# Reading an antibody interface on a HEAT repeat protein

A tryptophan lies on one of this target's helices, with lysine and arginine side chains close by. It is the landmark of a site that also takes in acidic patches and tyrosine-bearing loops. The target is a HEAT repeat domain-containing protein from Actinomycetes, possibly just one domain of it, and the binder is an antibody Fv.

Target: MKPEDQRVILDLVAYPGSAPRGTPEEVLRHFGADDGRALGLELLRGAVAERDGDQVEMALIVTDRFGLSPASLEPLITLCSADWHHAHEGIVSALGALHSPAAVPALQYLADWVPEYLDYDDSRAMGVKAVWALRRTPGPEAEEALRGLLASGSGIVREAAAKGLRSRGVSESEGM

Starting design: VH: EVQLQQSGPELVKPGASVKVSCKASGYTLTYGGLYWVKQNHGESLEWIAYIRIRYVEPFYNQKFQGKATVTLDKSSSTAFMHLNSLTSEDSAVYYCARGRHAIHFWGQGTLVTVSA VL: QAVVTQESALTTSPGETVTLTCRSSTGDDEDEIDYNWVQEKPDHLFSGLIGVFDGRFPGVPARFSGSLTGDKAVLTITGAQTEDEAIYFCALDTDNGEVFGGGTKLTVL

In silico complex, binder last:
Amino acid sequence: MKPEDQRVILDLVAYPGSAPRGTPEEVLRHFGADDGRALGLELLRGAVAERDGDQVEMALIVTDRFGLSPASLEPLITLCSADWHHAHEGIVSALGALHSPAAVPALQYLADWVPEYLDYDDSRAMGVKAVWALRRTPGPEAEEALRGLLASGSGIVREAAAKGLRSRGVSESEGM
Amino acid sequence: EVQLQQSGPELVKPGASVKVSCKASGYTLTYGGLYWVKQNHGESLEWIAYIRIRYVEPFYNQKFQGKATVTLDKSSSTAFMHLNSLTSEDSAVYYCARGRHAIHFWGQGTLVTVSA
Amino acid sequence: QAVVTQESALTTSPGETVTLTCRSSTGDDEDEIDYNWVQEKPDHLFSGLIGVFDGRFPGVPARFSGSLTGDKAVLTITGAQTEDEAIYFCALDTDNGEVFGGGTKLTVL
């Protein structure tokens, strides 16, 4: 991805203490796009095709601002286990936002995997985020994934999985 | 084992500048972020800046834009914060701290005293 | 910008269970829960206790636990000890940086 393309996308991000330097309309104009969801999907697919890790990050900024196309599930699943980018935590958030049972295997994998660049994080933030995404994903597949994570080698992941199962039980019984 | 060692206390006159260093040991500054935090006399904490280690990309609290400049030397595993145009309001303890979403390891603090 | 609110002071006794609370003015979205807890012991000795989504950092005593209840983050100390006398800050990781609460001074008598 060209530096000018990255800069236009990065201008959507509010830096601490500052308003964003750009607008969604400027991004759409720059790329000649009518639909920000379609743009985000194209950027994700292009990042996969080129193995462009920085473009994965840029695509996730665009999808966060404009929304996810359901078709984004396929490239997000491909990216979840790829080792050539540093955007796995953002992929967890995107997969969770789809609320799709089809994302469950990817979320379960990300819950129990520590890529090298995240090994410094003793809080296991990505793994815990993946467990919370599973908690909010409908269907029995997510519950089975959470039960499987009770056997995780990580105490933090095991504790998060247990909390997720309790919350789904409490939520289901509420209002009966 | 993981430690952040900060430079010693500074006693300076109004209008001067100081440079606070923060050296990491027990690991290499490769990924994650480094925070700079001010502790005021009333014991309140204010976030000053965050630097993404991979890109050496600083982000500043708007209140401290123009006051603070943060830099990182990956080869020495040392981060720096430069404070300019000091006034008595800048007298505080300053910390570096390591994390990405949560702050885990803190430096011991650097006392900066601006004395008229 | 977000405002993070904590109790200013609490008193407990050794062996008691004490809870500290933390609320943000801007929200409690469970998908983006970014509270973390930091301990300041005497002589400005800061250390992280609880990371995002209530993950306890390695080496932190098991008596410290984090949780989320409705619109607030809670730090629980089960069986408080005299060395737990400290100031406890809640911090919220936002897109606009870290926002600290005012800190809770815990006295253990």

All structures here are predictions, and the effect of each change is inferred from a model's assessment of the interface, not measured. Numbering runs sequentially along each chain and follows no antibody scheme. Binder residues are labelled VH or VL; unlabelled residues belong to the target. Each mutant is made from, and compared with, the incumbent, the best design so far.

At the start, VH Tyr31 rests against His86, Tyr117 and Tyr120, and VH His101 hydrogen-bonds to Glu89. VL Phe53 covers Val128, Lys129 and the landmark Trp132, while VL Glu30 and VL Asp31 pair with Arg135 and Arg136 respectively.

## VL Glu32Asp

The modelled interaction is essentially unchanged. The glutamate in CDR-L1 has no steady partner, whereas the shorter aspartate forms a salt bridge with Arg136. VH Arg54 also gains bridges to Asp54 and Glu57. These pairs may add little because exposed charges are already well satisfied by water. The starting design remains the incumbent.

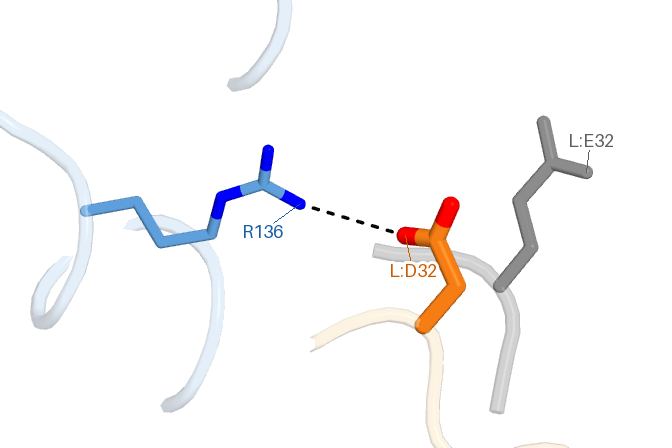
VL Glu32Asp beside Arg136, with the old side chain gray, the new one orange and the target blue. Throughout, dashed lines are the polar contacts of just the one model drawn; the discussion ignores those that don't recur across predictions.

## VH Tyr31Arg + VL Glu32Asp + VL Asp54Gly + VL Gly97Ser

This mutant is more likely to bind, by the model. In CDR-H1, VH Arg31 lies against Glu116 and Tyr117, giving up the tyrosine's contacts with His86 and Tyr120. VL Ser97 in CDR-L3 settles against Pro16, which the glycine only grazes. VL Asp32 has no steady contact this time, and VL position 54 just brushes Lys163 before and after.

Elsewhere, VH His101 and VL Asp34 engage Lys129, while VL Ile33 leaves Trp132. No single change can take the credit, and all four go forward.

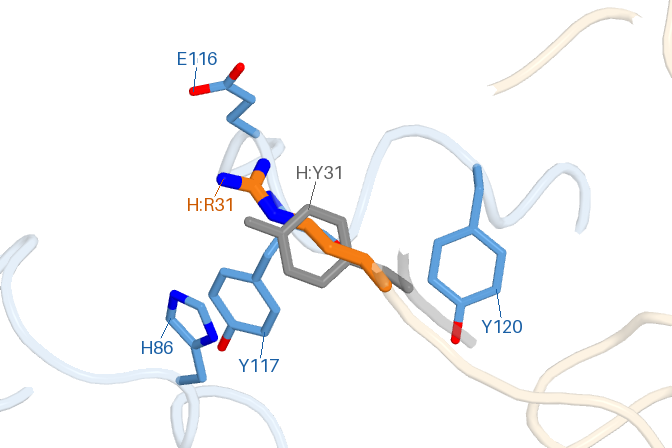
VH Tyr31Arg with the target's His86, Glu116, Tyr117 and Tyr120.

## VL Gly55Ile + VL Asp95Lys

The modelled interaction gets stronger. Neither old residue has a steady target contact. Now VL Ile55 in CDR-L2 sits against Val128, Glu159 and Ala160, and VL Lys95 in CDR-L3 forms a salt bridge with Asp64. The backbone of VL Phe53 gains a hydrogen bond to Lys163, though VH His104 and VL Phe57 lose Asp122.

Covering valine and alanine with a hydrocarbon side chain is plausibly favorable, but so is the new charge pair. Both changes join the incumbent.

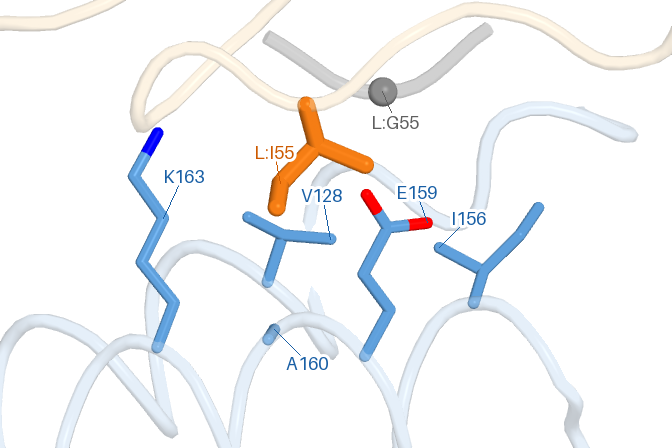
VL Gly55Ile among the target's Val128, Ile156, Glu159, Ala160 and Lys163.

## VH Phe59Asn + VL Asp31Asn + VL Arg56Tyr

Here the modelled interaction becomes much weaker. VL Asn31 still touches Arg136 but lacks the charge for a salt bridge. VL Tyr56 gives up the arginine's bridge to Glu159 and only skims Lys163, and VL Ile55 loses Glu159 too. In CDR-H2, VH Asn59 keeps the phenylalanine's contact with Tyr15 and adds hydrogen bonds to Tyr15 and Arg21.

Those bonds apparently cannot make up for removing charge pairs and an aromatic ring, although the separate costs are unknown. The incumbent stays.

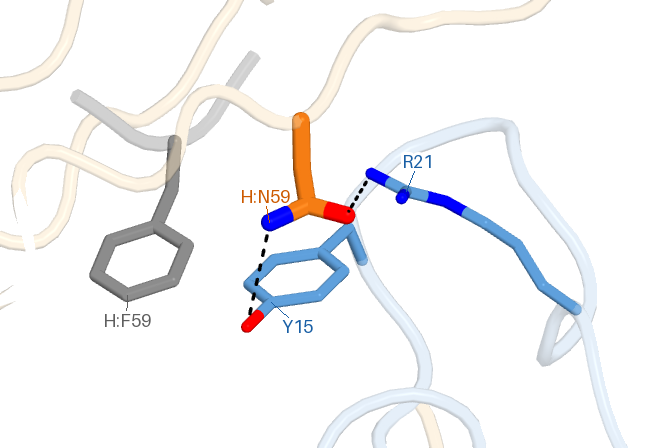
VH Phe59Asn next to the target's Tyr15 and Arg21.

## VL Ile55Gln

By the model, this mutant is less likely to bind. Glutamine still reaches Val128 and Ala160 but loses Glu159. Nearby, VL Val52 leaves Lys129, and the VL Phe53 backbone bond to Lys163 disappears.

Because the change comes alone, it shows that the side chain here matters. A flexible, polar amide probably suits this nonpolar patch less well than isoleucine and may steady the loop less. Isoleucine is retained.

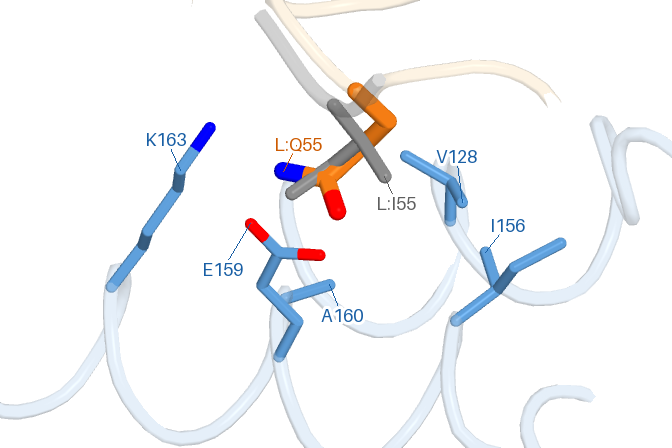
VL Ile55Gln with the target's Val128, Ile156, Glu159, Ala160 and Lys163.

## VL Val52Gln

Predicted binding holds about level. Valine in CDR-L2 rests against Val128 and Lys129, while glutamine makes only glancing contact with those residues and Ala125. Elsewhere, VH Glu57 gains a salt bridge with Arg21, and VH Gln62 leaves Ser18. Glutamine is thus tolerated here, unlike three positions along, suggesting that the valine's contacts contribute less. The change is not kept.

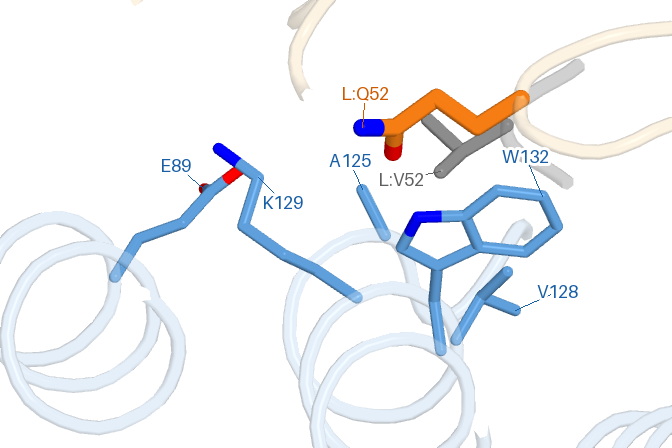
VL Val52Gln near the target's Glu89, Ala125, Val128, Lys129 and Trp132.

## VH Arg54His + VL Phe53Ser + VL Gly54Asn

The model finds this mutant about as likely to bind as the incumbent. VH His54 in CDR-H2 replaces the arginine's salt bridge to Glu57 and hydrogen bond to His86 with a hydrogen bond to Asp54. VL Ser53 keeps Val128 but loses Trp132, and the backbone bonds from VL positions 53 and 54 to Lys163 both go.

The binder also shifts on the target, with VH Arg31 bridging to Asp54 and both VH Glu57 and VH Phe59 engaging Arg21. These gains may offset the losses, so the result does not establish that the phenylalanine is dispensable on its own. The incumbent stands.

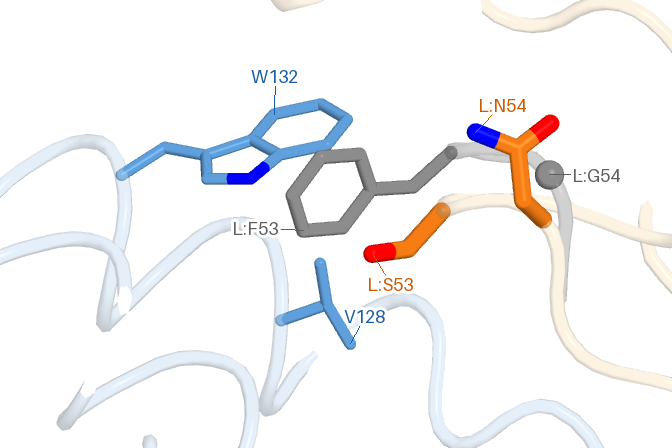
VL Phe53Ser + VL Gly54Asn by the target's Val128 and Trp132, with the old binder laid onto the new pose.

## VH Glu57Leu

This change strengthens the modelled interaction. The glutamate in CDR-H2 has no steady contact in the incumbent, and leucine only lightly touches Leu10 and Arg21. More happens around it: VH Tyr35 hydrogen-bonds to Tyr15, VH Trp47 comes against the same tyrosine, and the VH Pro58 backbone bonds to Arg21. VH Gln62 loses Ser18, and VL Asp31 loses some contact with Arg136.

Leucine's own contacts hardly explain the gain. Removing a charge near Leu10 may let VH settle more closely against the Tyr15 loop. This mutant becomes the incumbent.

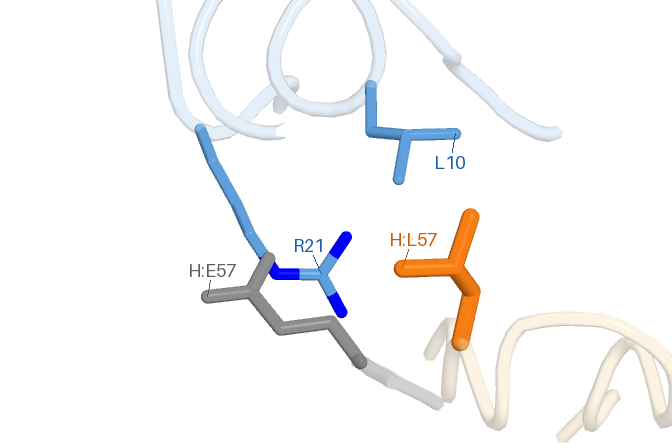
VH Glu57Leu near the target's Leu10 and Arg21, with the old binder laid onto the new pose.

## VH Tyr50Leu + VH Pro58Trp + VH Arg100Gly + VL Ile55Leu

The modelled interaction weakens. VH Leu50 loses the tyrosine's contact with Tyr15, and VH Trp58 merely grazes Tyr15, without the backbone bond to Arg21. In CDR-H3, VH Gly100 cannot replace the arginine's salt bridge to Glu89. VL Leu55 keeps Val128 and Ala160 and also reaches Glu159.

The pose moves, and VH Tyr35 and VH Trp47 both let go of Tyr15. The contacts point toward the VH changes as the cause, though none is isolated. All four changes are dropped.

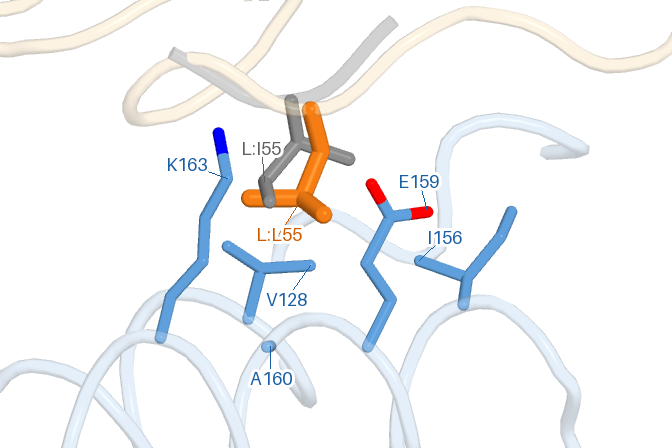
VL Ile55Leu amid the target's Val128, Ile156, Glu159, Ala160 and Lys163.

## VH Tyr35Met

Binding becomes less likely, according to the model. The tyrosine in CDR-H1 hydrogen-bonds to Tyr15, whereas methionine finds no steady partner. VH Phe59 also loses Ser18, while VL Ser97 gains Pro16. Methionine offers bulk without a ring or hydroxyl, so this single change suggests that a well-placed polar group helps hold Tyr15. The tyrosine stays.

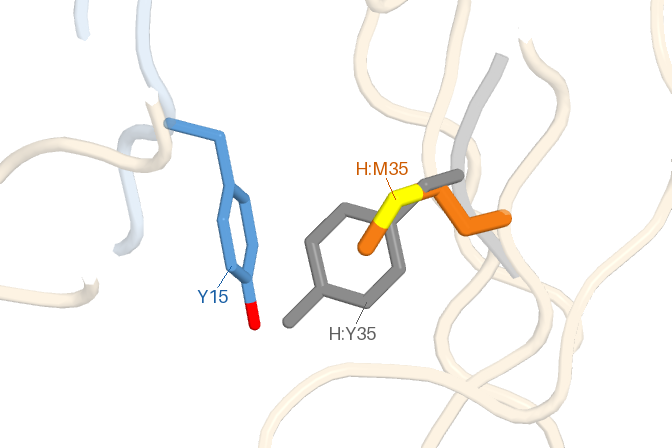
VH Tyr35Met beside the target's Tyr15.

## VH Leu57Val + VL Asp31Asn + VL Glu98Asp

Together these give a weaker modelled interaction. The shorter VH Val57 still brushes Arg21 but no longer reaches Leu10. VL Asn31 loses the aspartate's salt bridge, which in this incumbent is to Arg135. In CDR-L3, VL Asp98 lies against Pro16 and lacks the glutamate's hydrogen bond to Tyr15. VH Phe59 also slips from Ala14 and Ser18.

Both mutants containing VL Asp31Asn lose a charge pair and fare worse, which is suggestive, but each carries other changes. The incumbent is unchanged.

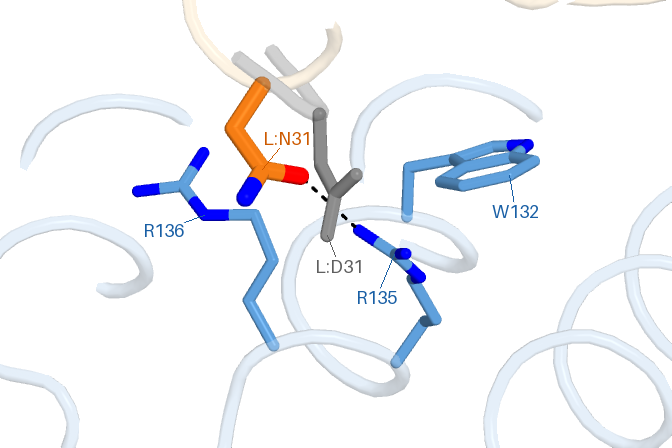
VL Asp31Asn with the target's Trp132, Arg135 and Arg136.

## VL Asn96Glu

The model rates this mutant as more likely to bind. Asparagine in CDR-L3 has only a faint contact with Pro16, while the glutamate residue makes a backbone-to-backbone hydrogen bond with Gly17. Farther away, VH Arg100 gains a hydrogen bond to Tyr120 and a salt bridge with Asp121.

Since the new local bond does not use the carboxylate, the benefit may come indirectly, through how the loops sit. The change is carried forward.

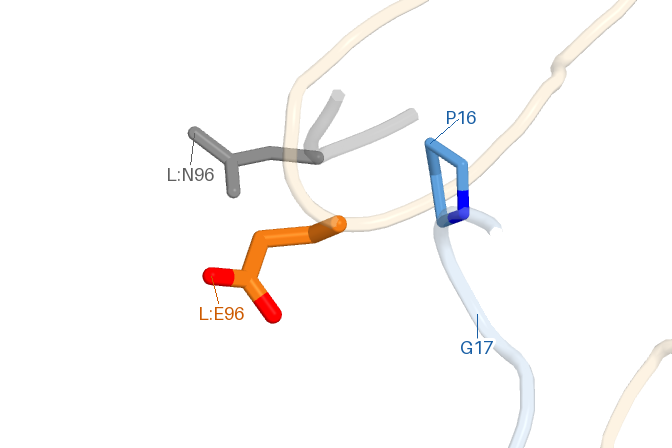
VL Asn96Glu by the target's Pro16 and Gly17, with the old binder laid onto the new pose.

## VH Arg31Tyr + VH Tyr55Trp + VH Pro58Ile

The modelled interaction grows stronger. VH Tyr31, the starting residue restored, keeps the arginine's current contacts with His86, Tyr117 and Tyr120 but not its salt bridge to Glu57. In CDR-H2, VH Trp55 retains Leu10, Glu57 and Met58, and lies against Asp54 where the tyrosine hydrogen-bonds to it. VH Ile58 preserves the backbone bond to Arg21, and VL Phe53 gains Lys129.

The broader tryptophan ring may cover the Leu10 and Met58 surface better, though its share cannot be separated out. The reversal at VH position 31 shows that a change inherited in a group need not be essential. All three enter the incumbent.

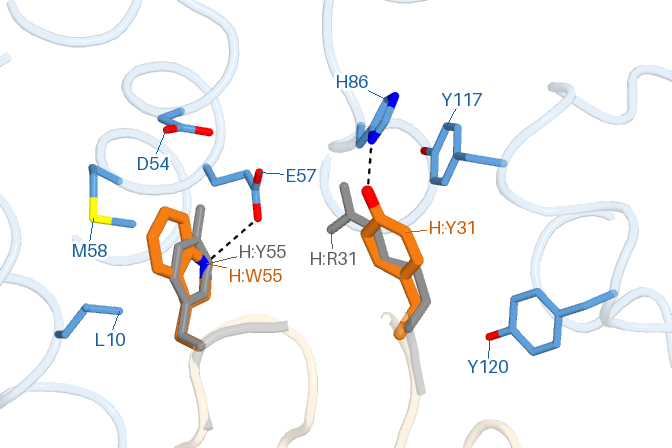
VH Tyr55Trp + VH Arg31Tyr with the target's Leu10, Asp54, Glu57, Met58, His86, Tyr117 and Tyr120.

## VL Lys95Arg

The modelled interaction neither gains nor loses appreciably. Both side chains just skim Pro16, and the earlier bridge to Asp64 is absent. VL Phe53 trades Lys129 for contacts with Arg135, Ala160 and Lys163. With so little direct contact, either positive residue seems to serve, and lysine remains.

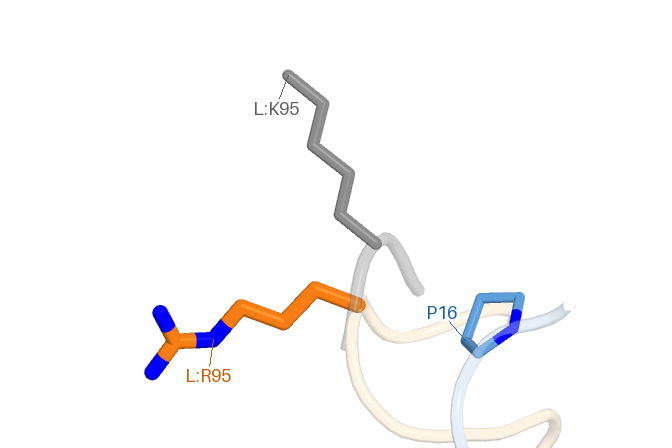
VL Lys95Arg near the target's Pro16.

## The resulting design

The best design overall is the one made by VH Arg31Tyr + VH Tyr55Trp + VH Pro58Ile. Its predicted interface is confident, and by the model it is far more likely to bind than the start.

Final design: VH: EVQLQQSGPELVKPGASVKVSCKASGYTLTYGGLYWVKQNHGESLEWIAYIRIRWVLIFYNQKFQGKATVTLDKSSSTAFMHLNSLTSEDSAVYYCARGRHAIHFWGQGTLVTVSA VL: QAVVTQESALTTSPGETVTLTCRSSTGDDEDDIDYNWVQEKPDHLFSGLIGVFGIRFPGVPARFSGSLTGDKAVLTITGAQTEDEAIYFCALDTKESEVFGGGTKLTVL

It differs from the start by VH Tyr55Trp, VH Glu57Leu and VH Pro58Ile, together with VL Glu32Asp, VL Asp54Gly, VL Gly55Ile, VL Asp95Lys, VL Asn96Glu and VL Gly97Ser.

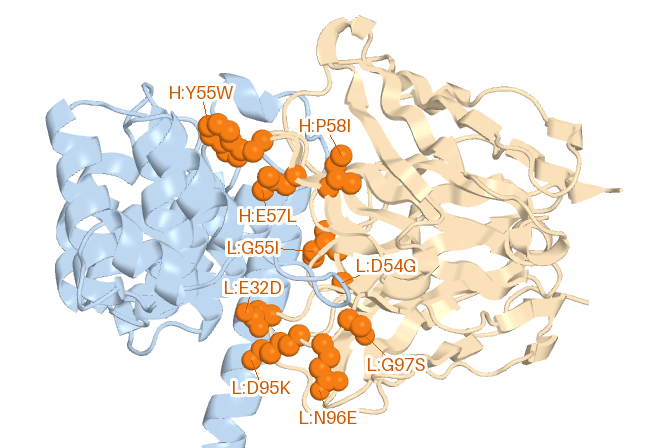
The final complex, with the target pale blue, the binder pale orange and side chains that differ from the start as orange spheres.

## What this target wants

The predictions favor surrounding the Tyr15 loop with aromatic residues and hydrogen-bond partners. VH Trp47, VH Tyr50 and VH Phe59 supply rings, VL Glu98 supplies a hydrogen bond, and tyrosine is preferred to methionine at VH position 35. Glutamate outperforms asparagine at VL position 96, perhaps indirectly.

They also favor hydrophobic side chains on the nonpolar patches: VH Leu57 and VH Trp55 near Leu10, and VL Ile55 by Ala160. Single changes support the leucine and isoleucine. VH Tyr31 against His86, Tyr117 and Tyr120, and VL Phe53 against Trp132, provide further aromatic contact, though neither is shown to be essential.

Around these patches, the favored design matches charges. VL Asp31 and VL Asp32 face Arg135 and Arg136, VL Arg56 meets Glu159, VH Arg54 meets Asp54 and Glu57, and VH Arg100 meets Glu89 and Asp121.

The predictions argue against glutamine at VL position 55, glutamate at VH position 57, and combinations that strip away established charge pairs along with contacts to the Tyr15 loop. An extra salt bridge alone is no guarantee of stronger predicted binding.